# Antibody Fv variants against a Methylococcaceae toxin

Target, a Methylococcaceae toxin or one domain of it: MSLPDVALILSPQAEEDFTDILQYTLNTWSEAQTYAYRAILDKALLAIQQYPQIGQVRPELSAAHRLFPAGHHIIVYRVKDNTVYVSRILHERMDITRHI

Starting antibody Fv: VH: EVQLVESGAEVKKPGSSVKVSCKASGGTFRYSAFSWVRQAPGQGLEWMGRILVTNDNTRYAQKFQGRVTITADESTSTAYMELSSLRSEDTAVYYCARGATIVPLIGLHYWGQGTTVTVSS VL: QSALTQPASVSGSLGQSVTISCTGTSSDMGIGSSVSWYQQHPGKAPNLMIYDSNRASGVSNRFSGSKSGNTASLTISGLQAEDEADYYCSSNAIGTPMVFGGGTKLTVL

Computed backbone of the complex, before any changes:
């Protein structure tokens, strides 16, 4: 695999979101299902890194955030200076404006 | 082609400092993460720390916290590792390595040739 | 002491398969960690072979990696003389520093 041309950085909150999602899944389902769900999250992050403009723009959010689905979650990110900044990874039923 | 070329071997006295450079070519320096890994003679690999160049975000192994400083200079496409208060146990080959910045997928995809640092009186 | 435990050595005959284990705590090796494997020939820099379950560019499909619980495994099938080297696992859990295993010397008989 070649090195990506775009950096992808998770905020401290996004790191917590990722960890919390996996812990919840592990507590609720099997280890096998948790690895499968992690693969979904990883694939979504890689897709965003490869195609930073792939997420739907939400102009009503500050800093021109973009949304990209990953399973039952939404990756909330912005792009600045050819770098993806992941702000949050929120459950699809959450009100994104209250958690940015 | 991605290449990492490290500075030359160093001989240092105990109590001094060493600063090893790692000149990167290929790819985009700004969007890279650089790690420093050392290997004492006959011993295994030991991760020292890393820098995300984009925002100068650093993370250090607890063993080296307070003695190691990792920096990057975009204008020269060069990463640096400085280790202070050297002891004979710091005699090792010091590698720079370049990886992806995707969390949690972190692999060290490219390695420099290694810099031998010898600490002796 | 290495944070990740590997056997000091393993051996196998040409054409056989070997598996090298790498075990750590749940904080180092749990579900949120990424595990990688490196090959190092004498006098050379390490070379990335596996990151999680993916092979690095140019790595033979004889190499594969897996993880279950707090144990990761590197399997090398169809052993060749050139596979004789030291092998290191590493892990990086989200929000934690990277750690290496102590290394395993593979001898091809």

The site spanned helices and strands of the toxin. In the starting model, the light chain faced target helix residues including Glu15, Phe18, Tyr35 and Arg38. The heavy chain covered the target's N-terminal segment and strand residues Ala7, Ile9 and Thr83, with CDR-H3 reaching the helical face. Residues are numbered sequentially along each chain.

All structures and effects on binding came from computational prediction of the interface, and none was measured. Each step was made on the running best and compared with it, and only improvements were carried forward.

## 1. Light-chain p.Ile31Ala

Light-chain Ile31, in CDR-L1, rested against target Thr34 and Tyr35, with its backbone hydrogen-bonded to Arg38. Shortening it to alanine was predicted to weaken binding. No reliable pose emerged, but a methyl group probably covered too little of this helix.

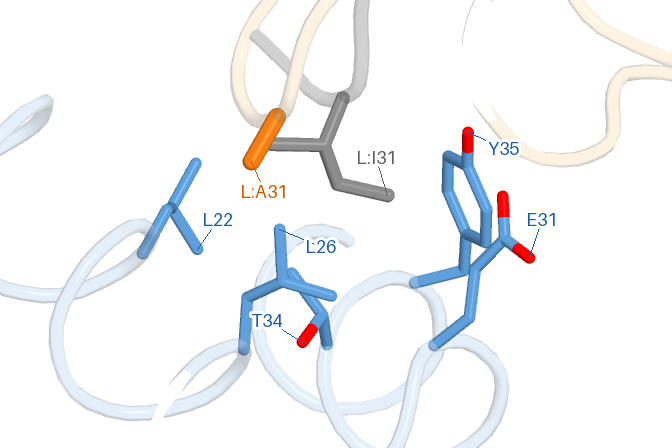
Light-chain p.Ile31Ala near target Thr34 and Tyr35, with the old side chain gray, the new one orange and target residues blue. These views use one predicted model apiece and draw its polar contacts as dashes; the text follows the consensus of the predictions, so the two can differ.

## 2. Heavy-chain p.Gly99Arg and light-chain p.Gly32Asp

Heavy-chain Gly99 (CDR-H3) grazed target Leu3, while light-chain Gly32 (CDR-L1) grazed target Leu22 and Arg38. Together, the mutations were predicted to weaken binding. The complex could not be modelled confidently. Either loop may have needed glycine's small size or flexibility.

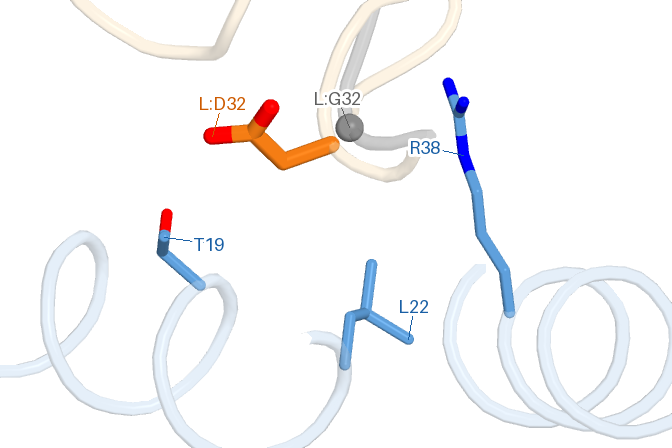
Light-chain p.Gly32Asp with target Thr19, Leu22 and Arg38.

## 3. Light-chain p.Ser33Thr

Light-chain Ser33, in CDR-L1, hydrogen-bonded to target Arg38 through its backbone. Threonine left predicted binding about the same. The bond persisted, as might be expected of a backbone contact, although heavy-chain Leu105 lost touch with target Leu46.

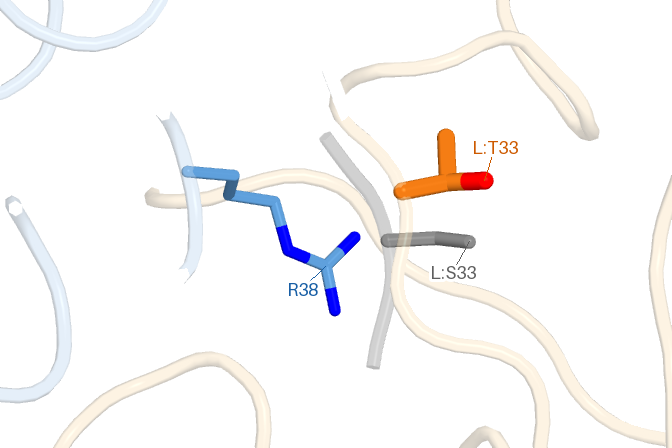
Light-chain p.Ser33Thr beside target Arg38.

## 4. Light-chain p.Gly95Tyr

Light-chain Gly95, in CDR-L3, made only marginal contact with target Glu15. Tyrosine here was predicted to weaken binding. Its placement was uncertain, but the large ring may have crowded the interface or distorted the loop.

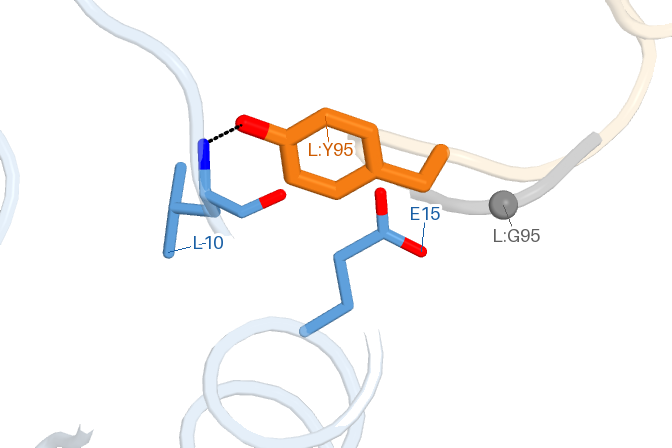
Light-chain p.Gly95Tyr with target Leu10 and Glu15.

## 5. Heavy-chain p.Thr54Tyr and light-chain p.Ile31Asn

Heavy-chain Thr54 (CDR-H2) lay against target strand residues Ile9 and Thr83, and light-chain Ile31 against target Thr34 and Tyr35. The pair was predicted to weaken binding and gave no dependable pose. Extra bulk over the strands, lost hydrophobic contact on the helix, or both could have been responsible.

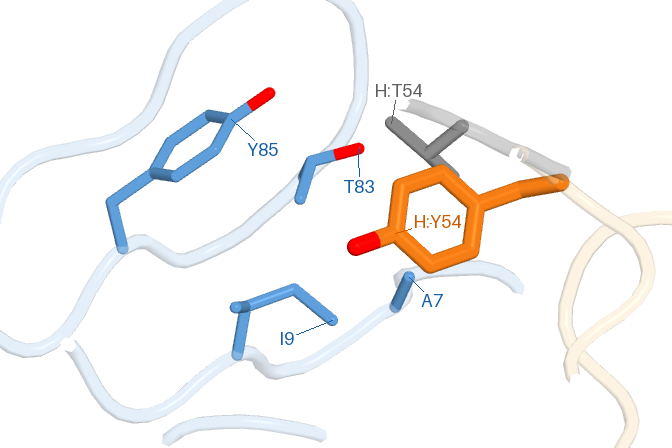
Heavy-chain p.Thr54Tyr with target Ile9, Thr83 and Tyr85.

## 6. Light-chain p.Ile31Leu

Light-chain Ile31, on target Thr34 and Tyr35, was exchanged for its isomer. Predicted binding was essentially unchanged. Leucine kept those contacts and also reached target Leu22 and Leu26, while the heavy chain gained contact with target Leu10 and lost it with Leu46. The patch apparently accepted either aliphatic shape.

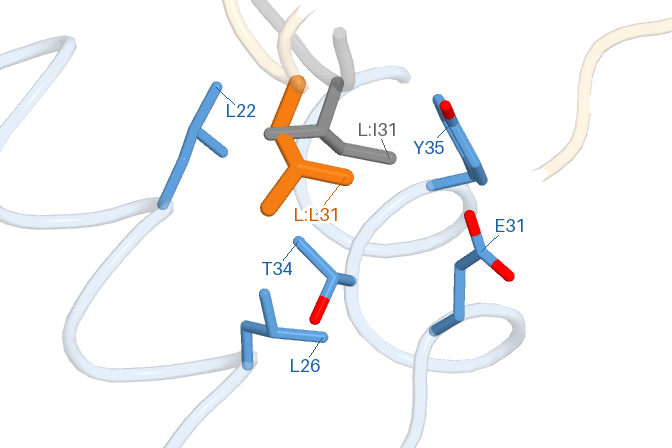
Light-chain p.Ile31Leu among target Leu22, Leu26, Thr34 and Tyr35.

## 7. Light-chain p.Ile31Gln and p.Ser33Asp

Both original residues bonded to target Arg38 through their backbones, and the isoleucine also covered target Thr34 and Tyr35. The double mutation was predicted to weaken binding. Its contacts could not be assigned reliably. A polar amide may have suited the hydrophobic patch poorly, though the aspartate could also have contributed.

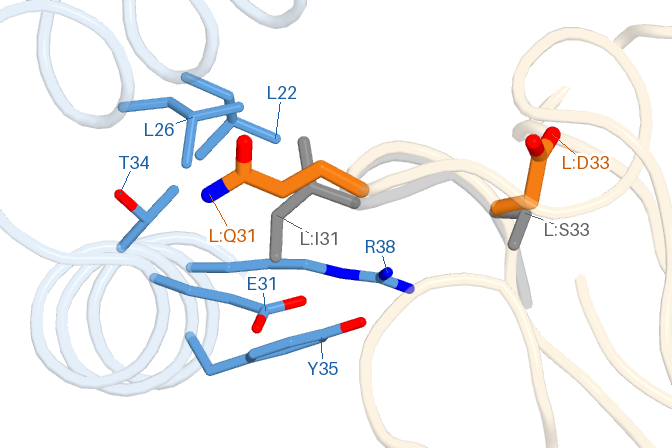
Light-chain p.Ile31Gln and p.Ser33Asp laid onto the earlier pose, near target Thr34, Tyr35 and Arg38.

## 8. Light-chain p.Gly32Trp

Light-chain Gly32 lay just within reach of target Leu22 and Arg38. Introducing tryptophan was predicted to weaken binding. As in step 2, the pose was uncertain, suggesting that this position had little room or needed a backbone shape favoring glycine.

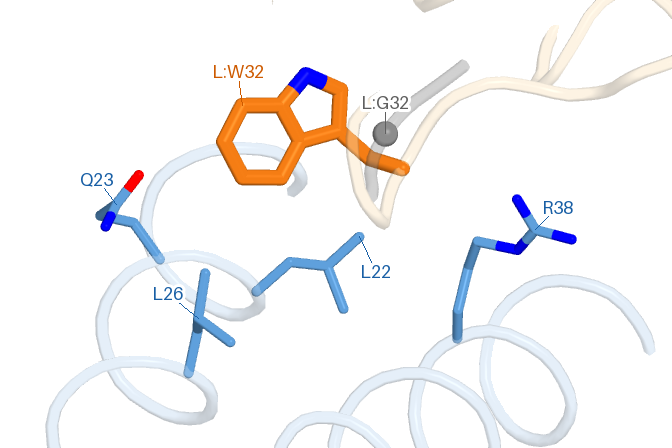
Light-chain p.Gly32Trp with target Leu22, Gln23, Leu26 and Arg38.

## 9. Light-chain p.Ser34Tyr

Light-chain Ser34, in CDR-L1, hydrogen-bonded to target Arg38. Tyrosine was predicted to strengthen binding greatly, and this variant became the running best. The new side chain packed against target Arg38 and Asp42 and hydrogen-bonded to Asp42. Elsewhere, heavy-chain Val103 gained contact with target Leu8 and Leu10, and light-chain Lys67 bonded to target Tyr35. The likely advantage was reach, since tyrosine could cover the arginine while donating a hydrogen bond one helical turn away.

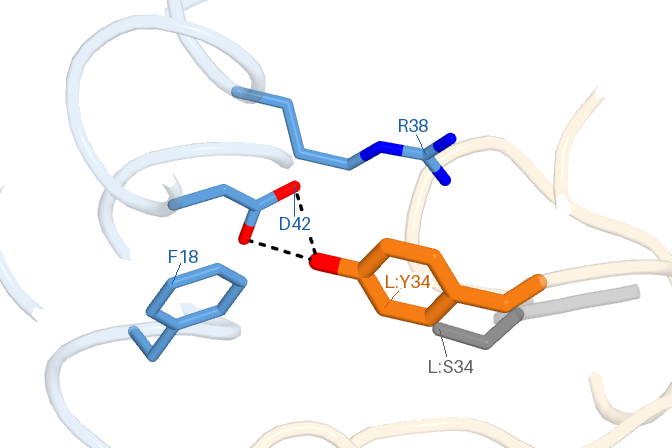
Light-chain p.Ser34Tyr with target Phe18, Arg38 and Asp42.

## 10. Heavy-chain p.Tyr31Lys

Heavy-chain Tyr31, in CDR-H1, lay across target Asp5, Val6 and Ala7 and hydrogen-bonded to Asn82. The mutation was predicted to weaken binding. Lysine bonded to the backbone of target Asp5 but lost the Ala7 contact and Asn82 bond, and packing on target Met1, Leu3 and Leu10 lapsed elsewhere. A charged group probably suited this partly nonpolar surface less well.

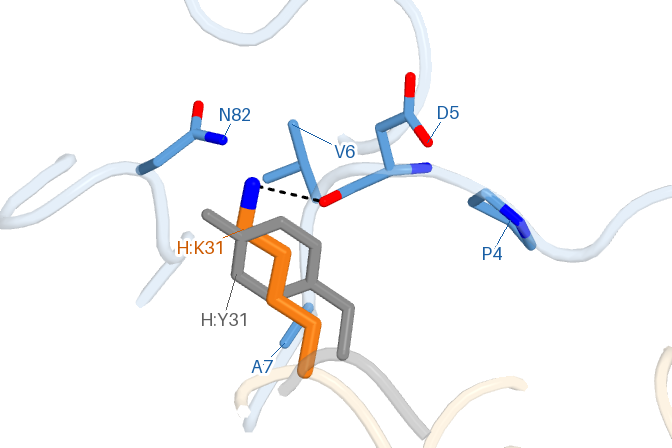
Heavy-chain p.Tyr31Lys with target Asp5, Val6, Ala7 and Asn82.

## 11. Light-chain p.Tyr34Gln

Light-chain Tyr34 spanned target Arg38 and Asp42. Replacing it with glutamine was predicted to weaken binding severely. Glutamine still touched Arg38 but no longer engaged Asp42, and the salt bridge from light-chain Asp52 to target Arg38 disappeared. This supported the inference that reaching Asp42 mattered.

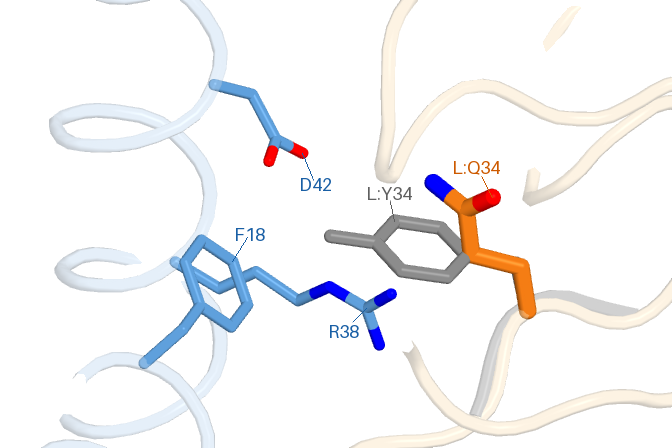
Light-chain p.Tyr34Gln with target Phe18, Arg38 and Asp42.

## 12. Heavy-chain p.Arg98Lys and p.Ile102Gln

In the running best, these CDR-H3 residues touched target Leu3 and Ala7, respectively. Changing both was predicted to weaken binding. Lysine held no steady target contact, and glutamine only skimmed target Ala7, Leu8 and Ile9. Looser packing along the target's N-terminal segment was a plausible cause, attributable to neither mutation alone.

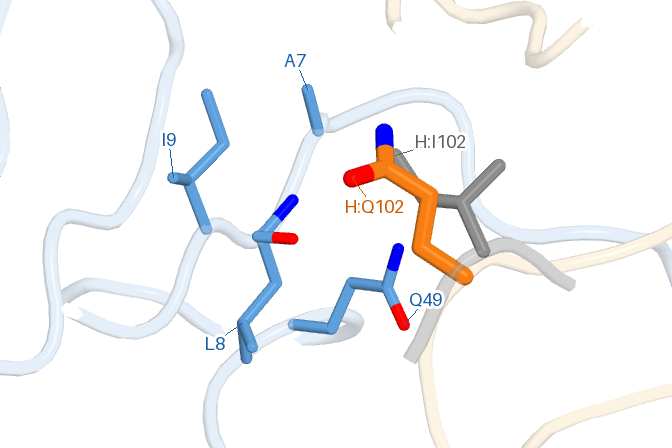
Heavy-chain p.Ile102Gln with target Ala7, Leu8, Ile9 and Gln49.

## 13. Light-chain p.Ile94Asp

Light-chain Ile94, in CDR-L3, sat against target Glu15 and Phe18. Aspartate was predicted to weaken binding sharply. No trustworthy pose resulted, but the mutation probably removed hydrophobic cover from Phe18 while placing a negative charge beside Glu15.

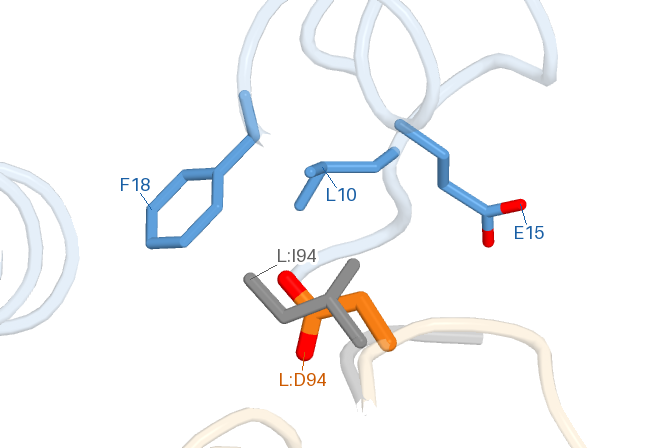
Light-chain p.Ile94Asp laid onto the earlier pose, near target Leu10, Glu15 and Phe18.

## 14. Heavy-chain p.Tyr31Val

Heavy-chain Tyr31 still contacted target Asp5, Val6, Ala7 and Asn82. Valine was predicted to strengthen binding and was carried forward. It kept all these partners except Asn82. Heavy-chain Thr28 and Arg30 gained hydrogen bonds to target Asp5 and Thr83, respectively, and heavy-chain Val103 reached target Leu45. A compact nonpolar residue may have let CDR-H1 settle closer.

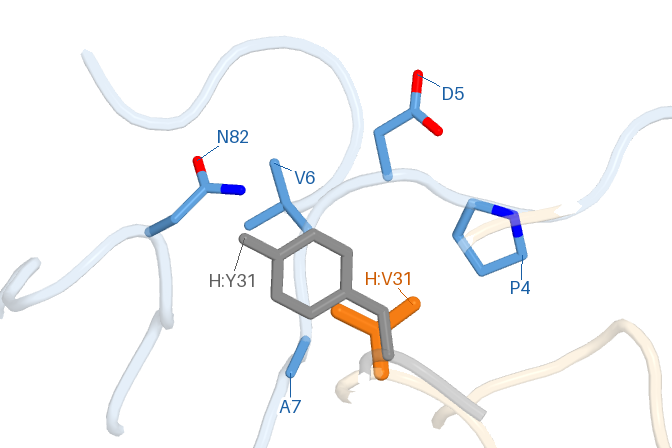
Heavy-chain p.Tyr31Val with target Asp5, Val6, Ala7 and Asn82.

## 15. Heavy-chain p.Asn55Tyr and light-chain p.Ile31Pro

Heavy-chain Asn55 (CDR-H2) touched target Ile9, and light-chain Ile31 now touched target Leu26, Thr34 and Tyr35. The combination was predicted to strengthen binding, so both mutations entered the running best.

Tyrosine extended over target Ile9, Ser11 and Pro12, while proline kept the isoleucine's contacts and added target Glu31. The pose shifted, bringing heavy-chain Arg50 into a salt bridge with target Glu15 and moving CDR-H1 from target Asp5 toward Tyr85. Broader aromatic packing or a stiffer CDR-L1 may have helped, but their effects were not separated.

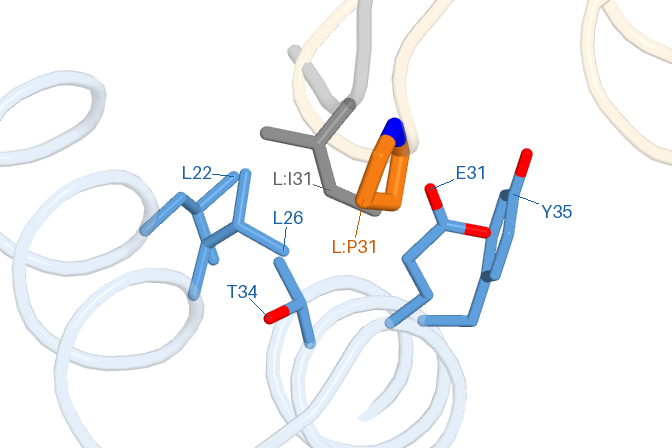
Light-chain p.Ile31Pro with target Leu26, Glu31, Thr34 and Tyr35.

## 16. Heavy-chain p.Tyr55Thr and light-chain p.Gly95Arg

Heavy-chain Tyr55 covered target Ile9, Ser11 and Pro12, while light-chain Gly95 brushed target Glu15. This step was predicted to weaken binding. Threonine retained only Ile9, and arginine lay against Glu15 without forming a salt bridge. The pose moved, and heavy-chain Arg50 lost its bridge to that glutamate. Reduced packing and crowding near Glu15 were both possible causes.

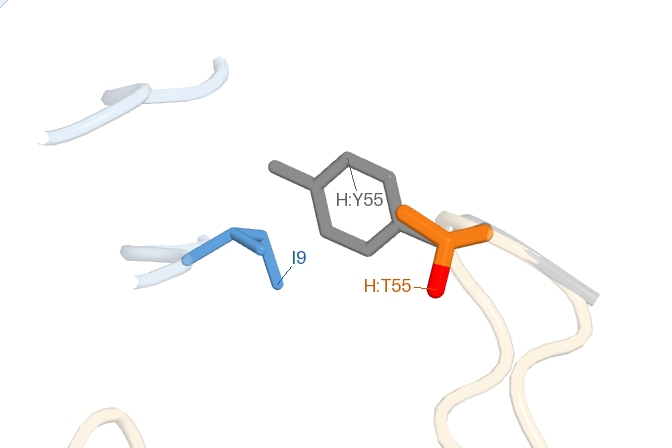
Heavy-chain p.Tyr55Thr beside target Ile9, with the old binder laid onto the new pose.

## 17. Heavy-chain p.Val103Trp

Heavy-chain Val103, in CDR-H3, nestled among target Leu8, Asp42, Leu45 and Leu46. With tryptophan, predicted binding stayed about level, so valine was retained. The indole gave up Leu8, reached target Leu10 and Phe18 and hydrogen-bonded to Asp42. Heavy-chain contacts lost at target Tyr85 may have offset these gains.

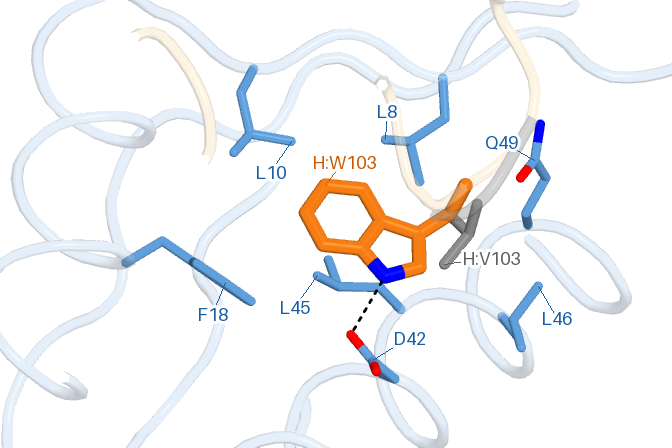
Heavy-chain p.Val103Trp among target Leu10, Phe18, Asp42, Leu45 and Leu46.

## 18. Heavy-chain p.Val31Ile and light-chain p.Tyr34Arg

Heavy-chain Val31 now rested on target Thr83 and Tyr85, and light-chain Tyr34 engaged target Arg38 and Asp42. The pair had little predicted effect on binding and was not kept. Isoleucine added contact with target Ile9. Arginine packed against Arg38 and formed a salt bridge with Asp42, an attraction perhaps balanced by repulsion between the arginines.

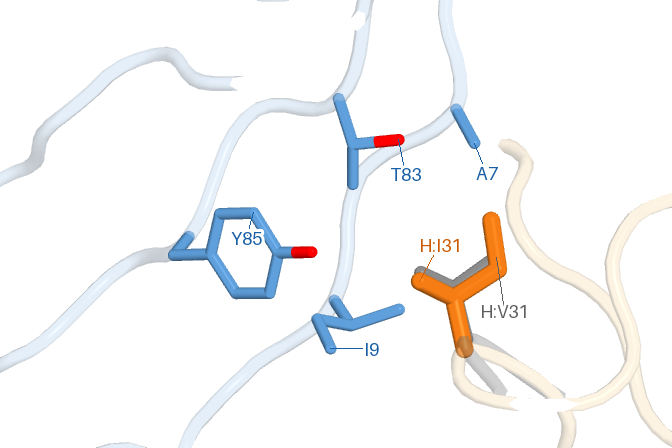
Heavy-chain p.Val31Ile with target Ile9, Thr83 and Tyr85.

## The best design and what the target favored

The best design came from step 15 and was predicted to bind far more strongly than the start, with a confidently modelled interface. It carried heavy-chain p.Tyr31Val and p.Asn55Tyr and light-chain p.Ile31Pro and p.Ser34Tyr.

Final antibody Fv: VH: EVQLVESGAEVKKPGSSVKVSCKASGGTFRVSAFSWVRQAPGQGLEWMGRILVTYDNTRYAQKFQGRVTITADESTSTAYMELSSLRSEDTAVYYCARGATIVPLIGLHYWGQGTTVTVSS VL: QSALTQPASVSGSLGQSVTISCTGTSSDMGPGSYVSWYQQHPGKAPNLMIYDSNRASGVSNRFSGSKSGNTASLTISGLQAEDEADYYCSSNAIGTPMVFGGGTKLTVL

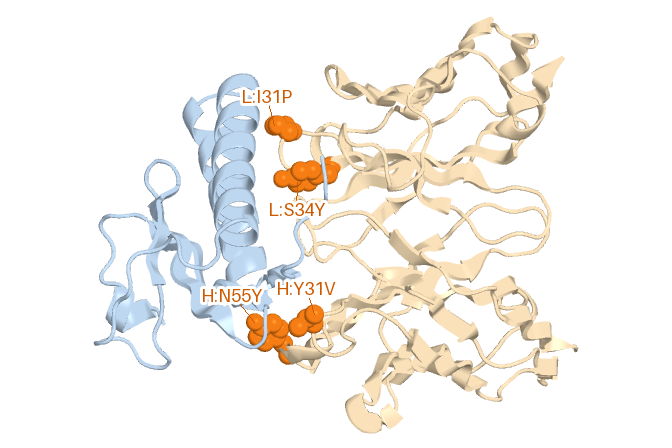
The final complex, with the target pale blue, the binder pale orange and side chains that differ from the start as orange spheres.

On the helical face, the predictions most clearly favored a light-chain residue 34 able to cover target Arg38 and bond to Asp42. Tyrosine did so, as did arginine in a paired mutation, whereas serine and glutamine did not. They also favored hydrophobic light-chain Ile94 against target Phe18, and a nonpolar residue larger than alanine at light-chain 31, with proline tested only in combination.

Along the strands, the predictions favored a compact aliphatic residue at heavy-chain 31 and, on paired evidence alone, tyrosine at heavy-chain 55. Heavy-chain 103 occupied a leucine-rich patch between strand and helix, where valine served as well as tryptophan.

The predictions argued against aspartate at light-chain 94, lysine at heavy-chain 31 and bulky replacements for light-chain Gly32 or Gly95. Less certainly, they also disfavored polar amides at light-chain 31 and heavy-chain 102.